A valine lay exposed on a strand of the target, the fibronectin type-III domain of human collagen alpha-1(XX) chain, offering a small hydrophobic spot among threonines and arginines, next to a loop rich in glycine and serine. All structures and binding effects described here came from computational prediction, not from experiments.

Target sequence: PRHLGFSDVSHDAARVFWEGAPRPVRLVRVTYVSSEGGHSGQTEAPGNATSATLGPLSSSTTYTVRVTCLYPGGGSSTLTGRVTTKKA

Starting design, a 68-residue minibinder: SNHHNEEEKEKIIDIIIELIFIHQDILDLLQELAEETDDEEEAEEFENAAQILRAAIRNLFRLLRALN

Backbone model:
């Protein structure tokens, strides 16, 4: 994937979006970890997806988000970004 | 606190988070190998390795909390 971004950031959710890879993708995996170490999660999206919704999240919390494209036959590519949720 | 200390702390936190991600990737592979093998002893070896990884991941989370 290329060019990771965030939108629709609230106190308990965020949308992560990316530019799709220039080749077919089998699956997209989105993993996130709070910088304080209290919360983490994972979600999967179809290979043709270019966004995912993260939630439920903790308010006023910074998350490091990794988007991984898994390719047919093996191999992967990743991007990492950071988002901070709003105050409740 | 001063700005330099906050920058170094953020670098350490970023590295720990990357280690958590890498350990989770290894854990996922070990679990898949344990499910796919027909050899019970081999499956047990993969599951034992997975438990070691789970303990390491717990310790990495403890380290994150200690820095915050």
């Amino acid at each position: 994937p290329r060019h990771l971004g965030f939108s629709d950031v609230s106190h308990d959710a965020a949308r992560v979006f990316w530019e799709g890879a220039p080749r077919p993708v089998r699956l997209v995996r989105v993993t996130y970890v709070s910088s304080e170490g209290g919360h983490s999660g994972q979600t999967e999206a179809p290979g043709n997806a270019t966004s995912a919704t993260l939630g439920p999240l903790s308010s006023s919390t910074t998350y490091t988000v990794r988007v991984t494209c898994l390719y047919p036959g093996g191999g992967s590519s990743t991007l990492t970004g950071r988002v901070t949720t709003k105050k409740a | 606190s001063n700005h330099h200390n906050e920058e170094e702390k953020e670098k350490i936190i970023d590295i720990i988070i990357e280690l958590i991600f890498i350990h989770q990737d290894i854990l996922d592979l070990l679990q898949e190998l344990a499910e796919e093998t027909d050899d019970e002893e081999e499956a047990e070896e993969f599951e034992n390795a997975a438990q070691i990884l789970r303990a390491a991941i717990r310790n990495l989370f403890r380290l994150l909390r200690a820095l915050n």

On the binder's first helix, Ile17, Ile20 and Phe21 gathered around that valine, Val33, while Asp14 and Asp25 formed salt bridges with target Arg82 and Arg66, respectively. Binder Phe61, Leu64 and Arg65 on the second helix, together with the terminal Asn68, met the target loop running from Ser35 to Ser40. Each variant was made from the best design so far, called the template.

## Variant 1: F61E

In a couple of words, the prediction for F61E was far better. Binder Phe61 had rested against target Val33, Gly37 and Ser40. Glutamate still touched Gly37 and formed hydrogen bonds to the backbone and side chain of Ser40, which suggests that this loop suited a hydrogen-bond acceptor better than an aromatic ring. Binder Glu18 also took over the salt bridge to target Arg66 from Asp25. F61E was carried forward.

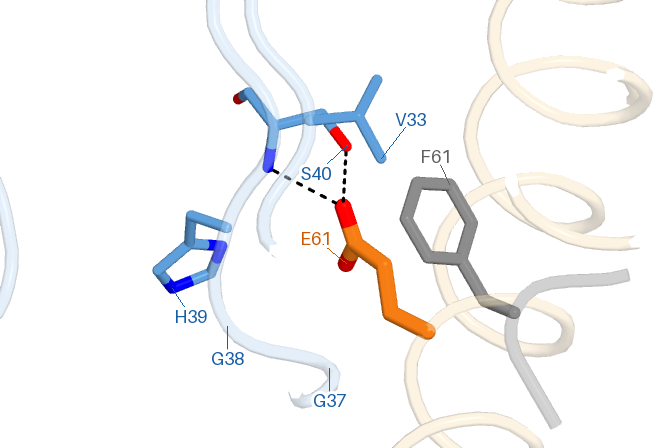
F61E, with the old side chain in gray, the new one in orange, and target Val33 and Gly37 to Ser40 in blue. Dashes in these pictures mark polar contacts in a single prediction; some don't hold up in repeat predictions, and the text doesn't count them.

## Variant 2: K9R and E61D

K9R with E61D was expected to lower affinity sharply. Binder position 9 had no lasting contact with the target before or after. Asp61 touched target Gly38 but lacked the hydrogen bonds to Ser40, and binder Arg65 lost its bond to the backbone of target Gly37. Aspartate has glutamate's charge on a side chain one carbon shorter, so reach may have mattered, though E61D was not tested alone.

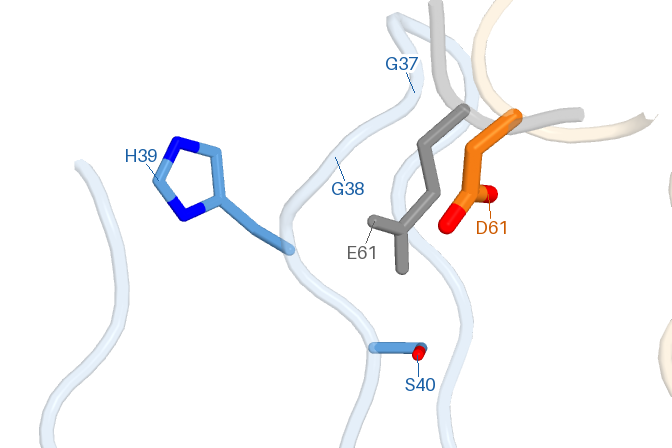
E61D beside target Gly37, Gly38, His39 and Ser40.

## Variant 3: F21W and R65H

Carrying F21W and R65H, the binder was severely impaired in predicted binding relative to the template. Its Phe21 had lain across target Thr31, Val33, Thr64 and Arg66, and its Arg65 had hydrogen-bonded to the backbone of target Gly37. The variant could not be placed reliably, so its contacts were unknown. Tryptophan may have been too bulky, or histidine too short.

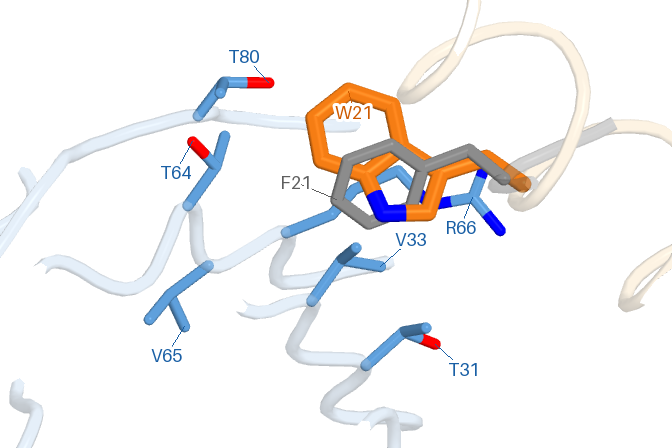
F21W among target Thr31, Val33, Thr64 and Arg66.

## Variant 4: F21K and Q24S

With F21K and Q24S, the modelled complex appeared much less stable than the template's. No dependable binding arrangement emerged. Lysine put a flexible, charged chain where the binder's ring had covered target Val33, and serine shortened a side chain that had reached target Thr31 and Gln42. Either replacement could have undermined the first helix's fit against the strands.

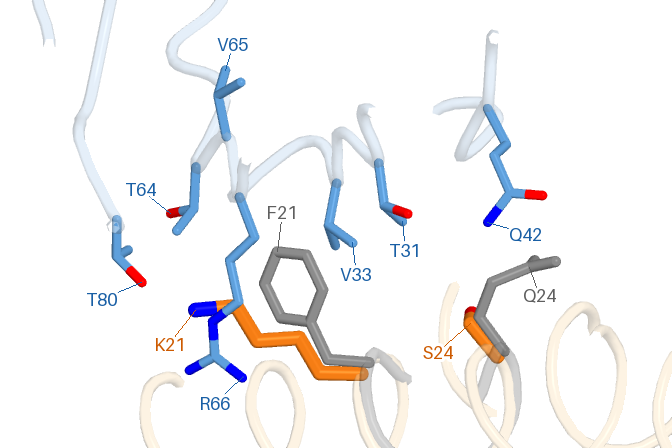
F21K and Q24S laid onto the template's pose, near target Thr31, Val33, Gln42 and Arg66.

## Variant 5: Q24E and N68H

The computed verdict on Q24E with N68H was far worse. Binder Glu24 kept the contact with target Thr31 but lost Gln42. Binder His68 still touched target Glu36, without asparagine's hydrogen bond to the Ser35 backbone. The missing bond and the added charge against the strands were both plausible costs, though these modest changes did not clearly explain so large a drop.

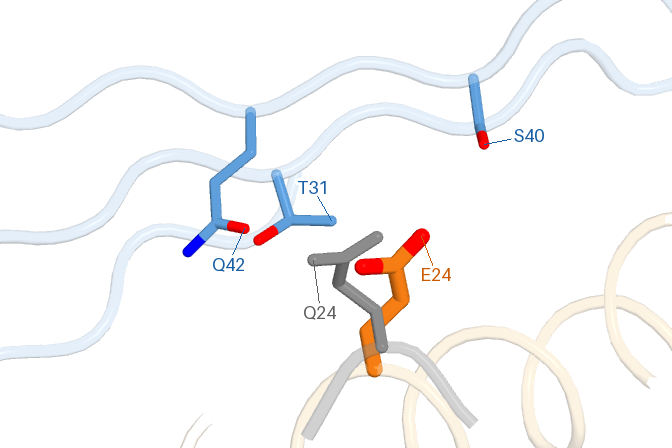
Q24E with target Thr31, Ser40 and Gln42.

## Variant 6: D28Y

D28Y was expected to leave affinity roughly intact. Binder Asp28 had leaned on target Arg29 and hydrogen-bonded to Gln42. Tyrosine kept Arg29 and exchanged the hydrogen bond for contact with target Leu70, while binder Asp25 gained a salt bridge to Arg29. Gains and losses may have cancelled, and the template stayed as it was.

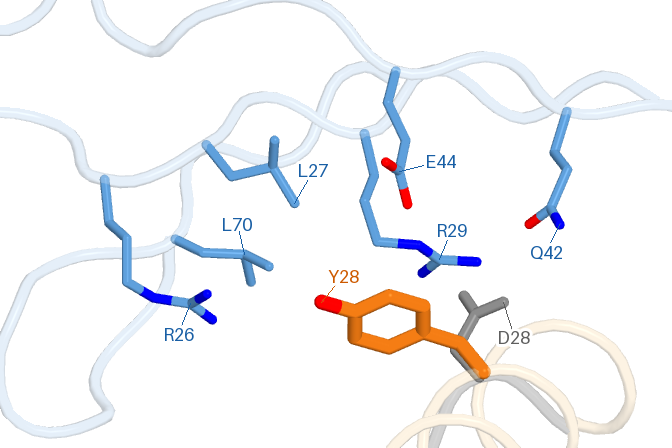
D28Y near target Arg29, Gln42 and Leu70.

## Variant 7: D14W and F21W

Bearing D14W and F21W, the binder was predicted to bind much more weakly than the template. The replacements removed the acid that paired with target Arg82 and enlarged the ring over target Val33, and the binder's position became uncertain. Both variants containing Trp21 had now fared badly, which cast suspicion on it, although each included another replacement at the interface.

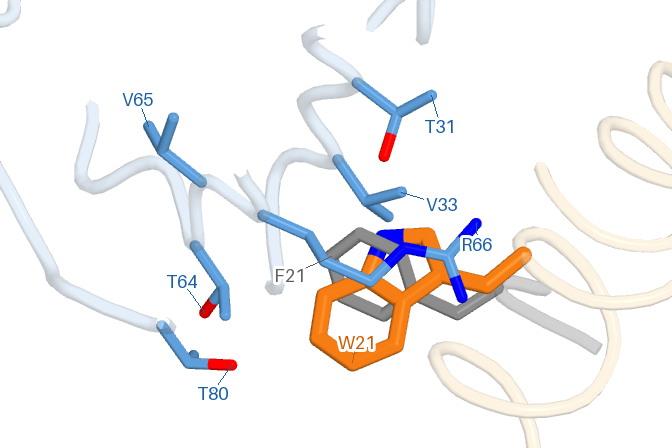
F21W with target Thr31, Val33, Thr64, Val65, Arg66 and Thr80.

## Variant 8: E18D and Q24M

The computed complex carrying E18D and Q24M appeared about as stable as the template's. Binder Asp18 preserved the salt bridge to target Arg66 despite its shorter reach. Binder Met24 stayed on target Thr31 and touched Ser40 and Gly41 instead of Gln42, hinting that this position could accept a nonpolar side chain. Neither replacement was kept.

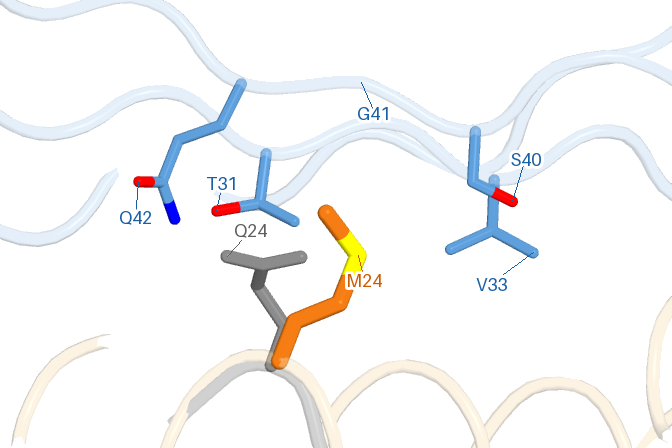
Q24M beside target Thr31, Ser40, Gly41 and Gln42.

## Variant 9: D28N and L64K

In a word, the prediction for D28N with L64K was worse. Binder Asn28 retained aspartate's contacts with target Arg29 and Gln42. Binder Leu64 had rested on target Gly37, whereas lysine hydrogen-bonded to Ser34 and the Gly37 backbone. Elsewhere, binder Ile17 lost target Thr64 and binder Gln24 lost target Gln42. The new bonds may not have repaid the cost of stripping water from lysine.

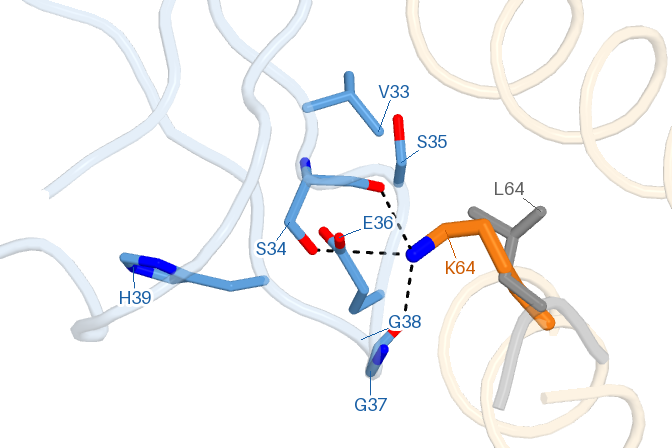
L64K along target residues Val33 to His39.

## Variant 10: F21N and E32W

F21N with E32W was expected to reduce affinity greatly. Asparagine offered a small polar group in place of the binder's ring over target Val33, and tryptophan could not reproduce the salt bridge from binder Glu32 to target Arg29. Either loss could have mattered, and the predicted complex was too uncertain to show new contacts.

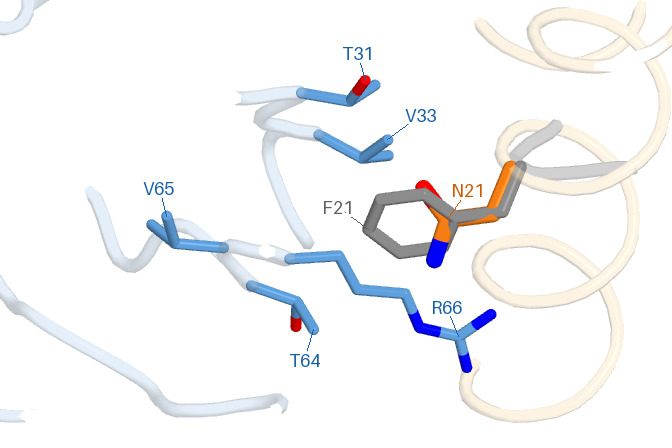
F21N laid onto the template's pose, with target Thr31, Val33, Thr64 and Arg66.

## Variant 11: Q24F and L53I

Carrying Q24F and L53I, the binder was improved in predicted binding over the template. Its Phe24 kept glutamine's contacts with target Thr31 and Gln42 and extended over Ser40 and Gly41. Glycine leaves the backbone exposed, which can make a good seat for a flat ring. Binder position 53 had no steady target contact in either form, so the ring was the likelier cause, though an effect within the binder remained possible. Both replacements entered the template.

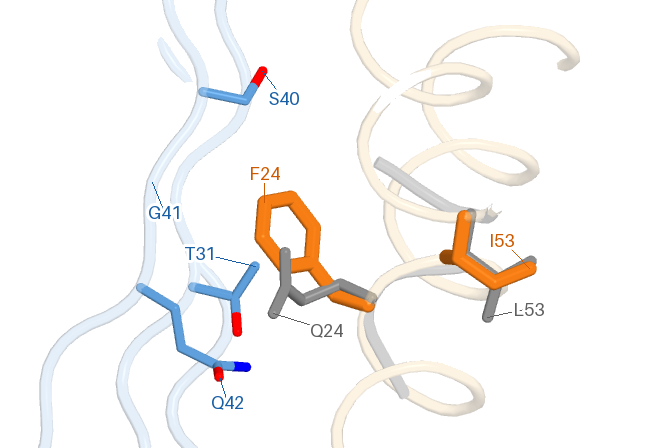
Q24F and L53I, with target Thr31, Ser40, Gly41 and Gln42.

## Variant 12: L19I and D28N

With L19I and D28N, the modelled complex appeared more stable than the template's. Binder position 19 made no lasting target contact. Binder Asn28 still touched target Arg29 and hydrogen-bonded to Gln42, but gave up the salt bridge that Asp28 made with Arg29 in this template. These contacts did not explain the gain, and neither replacement could be credited alone. Both were carried forward.

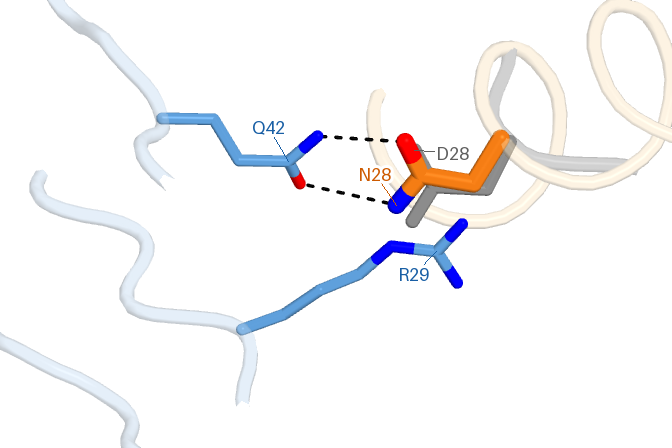
D28N with target Arg29 and Gln42.

## Variant 13: F21Q and E61Q

Summed up briefly, F21Q with E61Q was predicted to be far worse. Binder Gln21 hydrogen-bonded to target Thr31 and touched Arg66, but no longer reached Val33 or Thr64. Binder Gln61 bonded to the backbone of target Gly38 instead of to Ser40. The new hydrogen bonds apparently could not make up for losing the ring's coverage and the carboxylate's hold on the loop together.

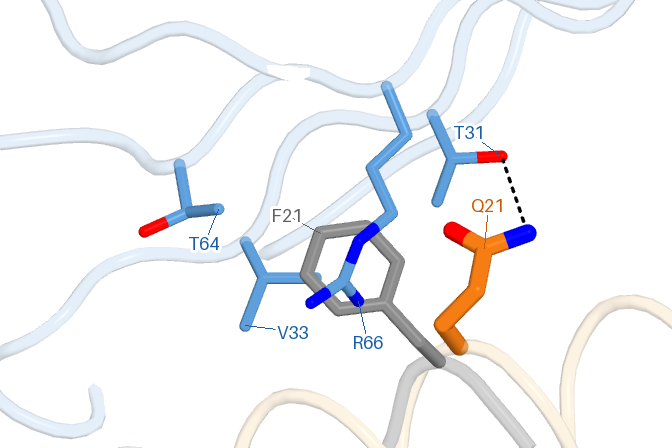
F21Q among target Thr31, Val33, Thr64 and Arg66.

## Variant 14: L64N and R65L

L64N with R65L was expected to lower affinity. Where binder Leu64 had sat against target Gly37, asparagine only grazed the stretch from Ser34 to Gly37. Binder Leu65 still touched Gly37, but its side chain could not donate arginine's hydrogen bond to the backbone. Either change may have loosened the second helix's hold on the loop.

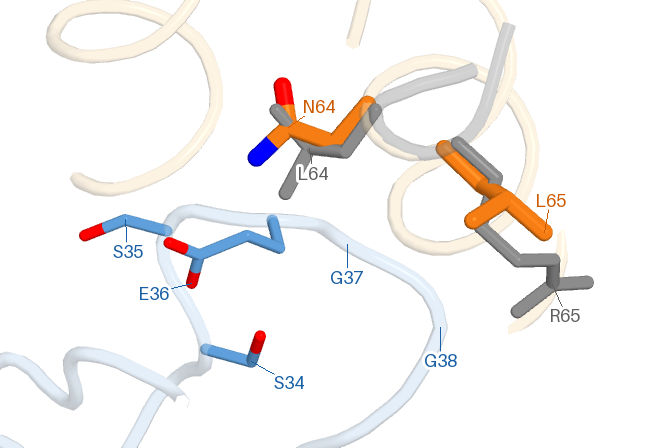
L64N and R65L beside target residues Ser34 to Gly38.

## Variant 15: E36D

Carrying E36D, the binder was essentially unchanged in predicted binding. Its position 36, at the end of the first helix, had no steady target contact with either acid, so shortening the side chain probably left the interface undisturbed. The replacement was not kept.

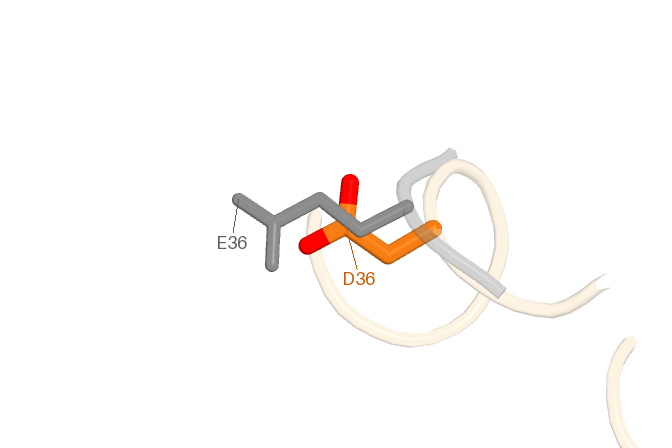
E36D in the binder, with no target residue close enough to draw.

## Variant 16: T37E

With T37E, the computed complex appeared about as stable as the template's. Neither threonine nor glutamate at this binder loop position engaged the target, and the added charge was presumably too distant to matter. The template was retained.

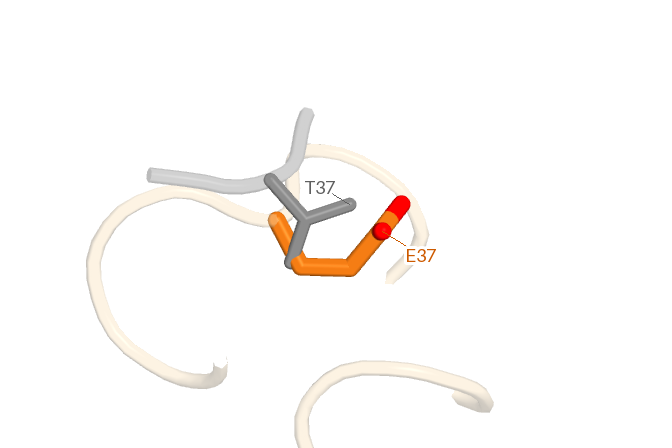
T37E in the binder, with no target residue near enough to show.

## Variant 17: F24P

The short verdict on F24P, as predicted, was far worse. Binder Phe24 had covered target Thr31, Ser40, Gly41 and Gln42, and with proline no trustworthy placement was found. Proline both removes the aromatic surface and lacks the backbone hydrogen-bond donor that a helix relies on, so lost packing and a distorted first helix may each have contributed.

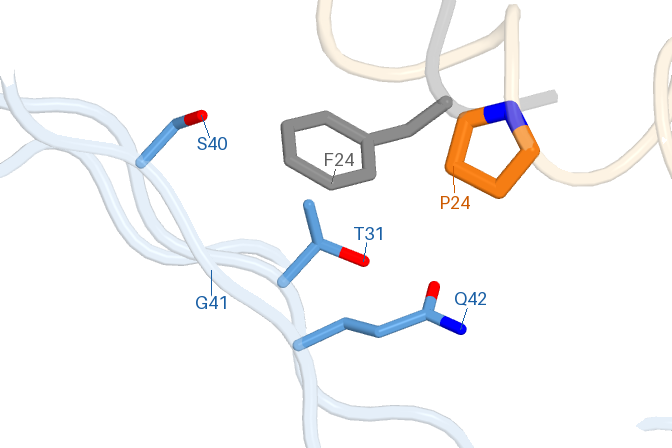
F24P with target Thr31, Ser40, Gly41 and Gln42.

## Variant 18: F21V

F21V was expected to weaken affinity. Binder Val21 touched only target Arg66, giving up Thr31, Val33 and Thr64. The salt bridge to Arg66 passed from binder Glu18 to Asp25, and binder Glu61 lost its bond to the side chain of target Ser40. Made alone, this replacement suggested that hydrophobicity was not enough at position 21 and that the ring's size and shape mattered.

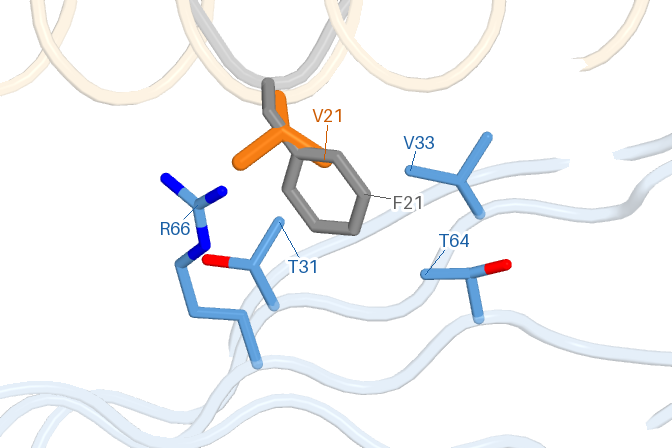
F21V beside target Thr31, Val33, Thr64 and Arg66.

## Variant 19: E10R

Bearing E10R, the binder roughly matched the template in predicted binding. Its Glu10 had made no lasting target contact, and arginine merely brushed target Ser35. This edge of the interface seemed to tolerate even a reversal of charge. The replacement was not adopted.

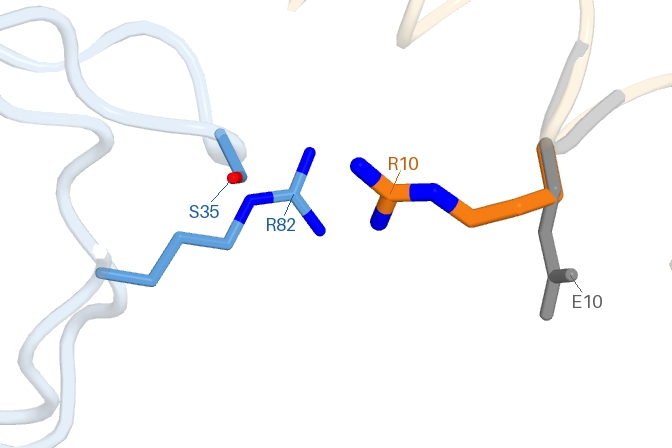
E10R near target Ser35 and Arg82.

## The resulting design

The best design overall was variant 12, which combined L19I, Q24F, D28N, L53I and F61E. It was predicted to bind far better than the starting design, and its interface was modelled with confidence.

Final sequence: SNHHNEEEKEKIIDIIIEIIFIHFDILNLLQELAEETDDEEEAEEFENAAQIIRAAIRNLERLLRALN

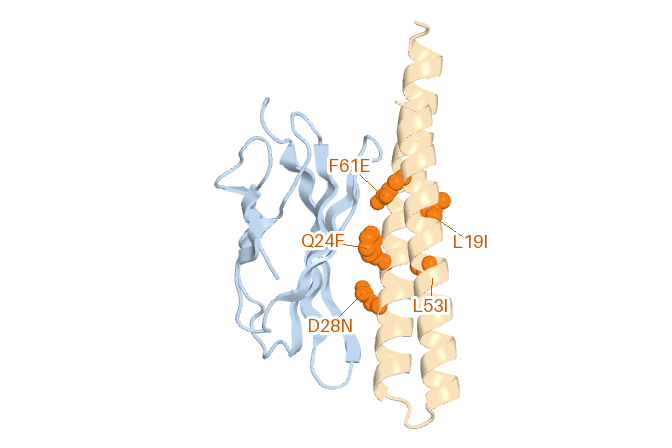
The whole final complex, with the target in pale blue, the binder in pale orange, and side chains that differ from the start as orange spheres.

## What the target favored

The predictions favored a hydrophobic helix face against the target's strands. Binder Ile17, Ile20 and Phe21 covered target Val33, and binder Phe24 extended that surface over target Thr31 and Ser40 to Gln42. Polar contacts bordered it: binder Asp14, Glu18 and Glu32 paired with target Arg82, Arg66 and Arg29, respectively, and binder Asn28 hydrogen-bonded to target Gln42. The separate value of these bordering contacts was not established.

At the target's loop, the predictions favored glutamate at binder position 61, where it hydrogen-bonded to target Ser40 and gave the only large gain. The best design also kept binder Leu64 against target Gly37, with binder Arg65 and Asn68 bonding to the loop's backbone.

The clearest things to avoid were valine at binder position 21 and proline at 24, each unfavorable alone. Every variant that replaced Phe21 fared worse in the predictions, as did pairs that shortened or neutralized Glu61 or replaced Leu64, Arg65 or Asn68. Replacements at binder positions 10, 36 and 37 made little difference. Overall, the predictions favored phenylalanine rings on the strands and a carboxylate with enough reach to hold the loop.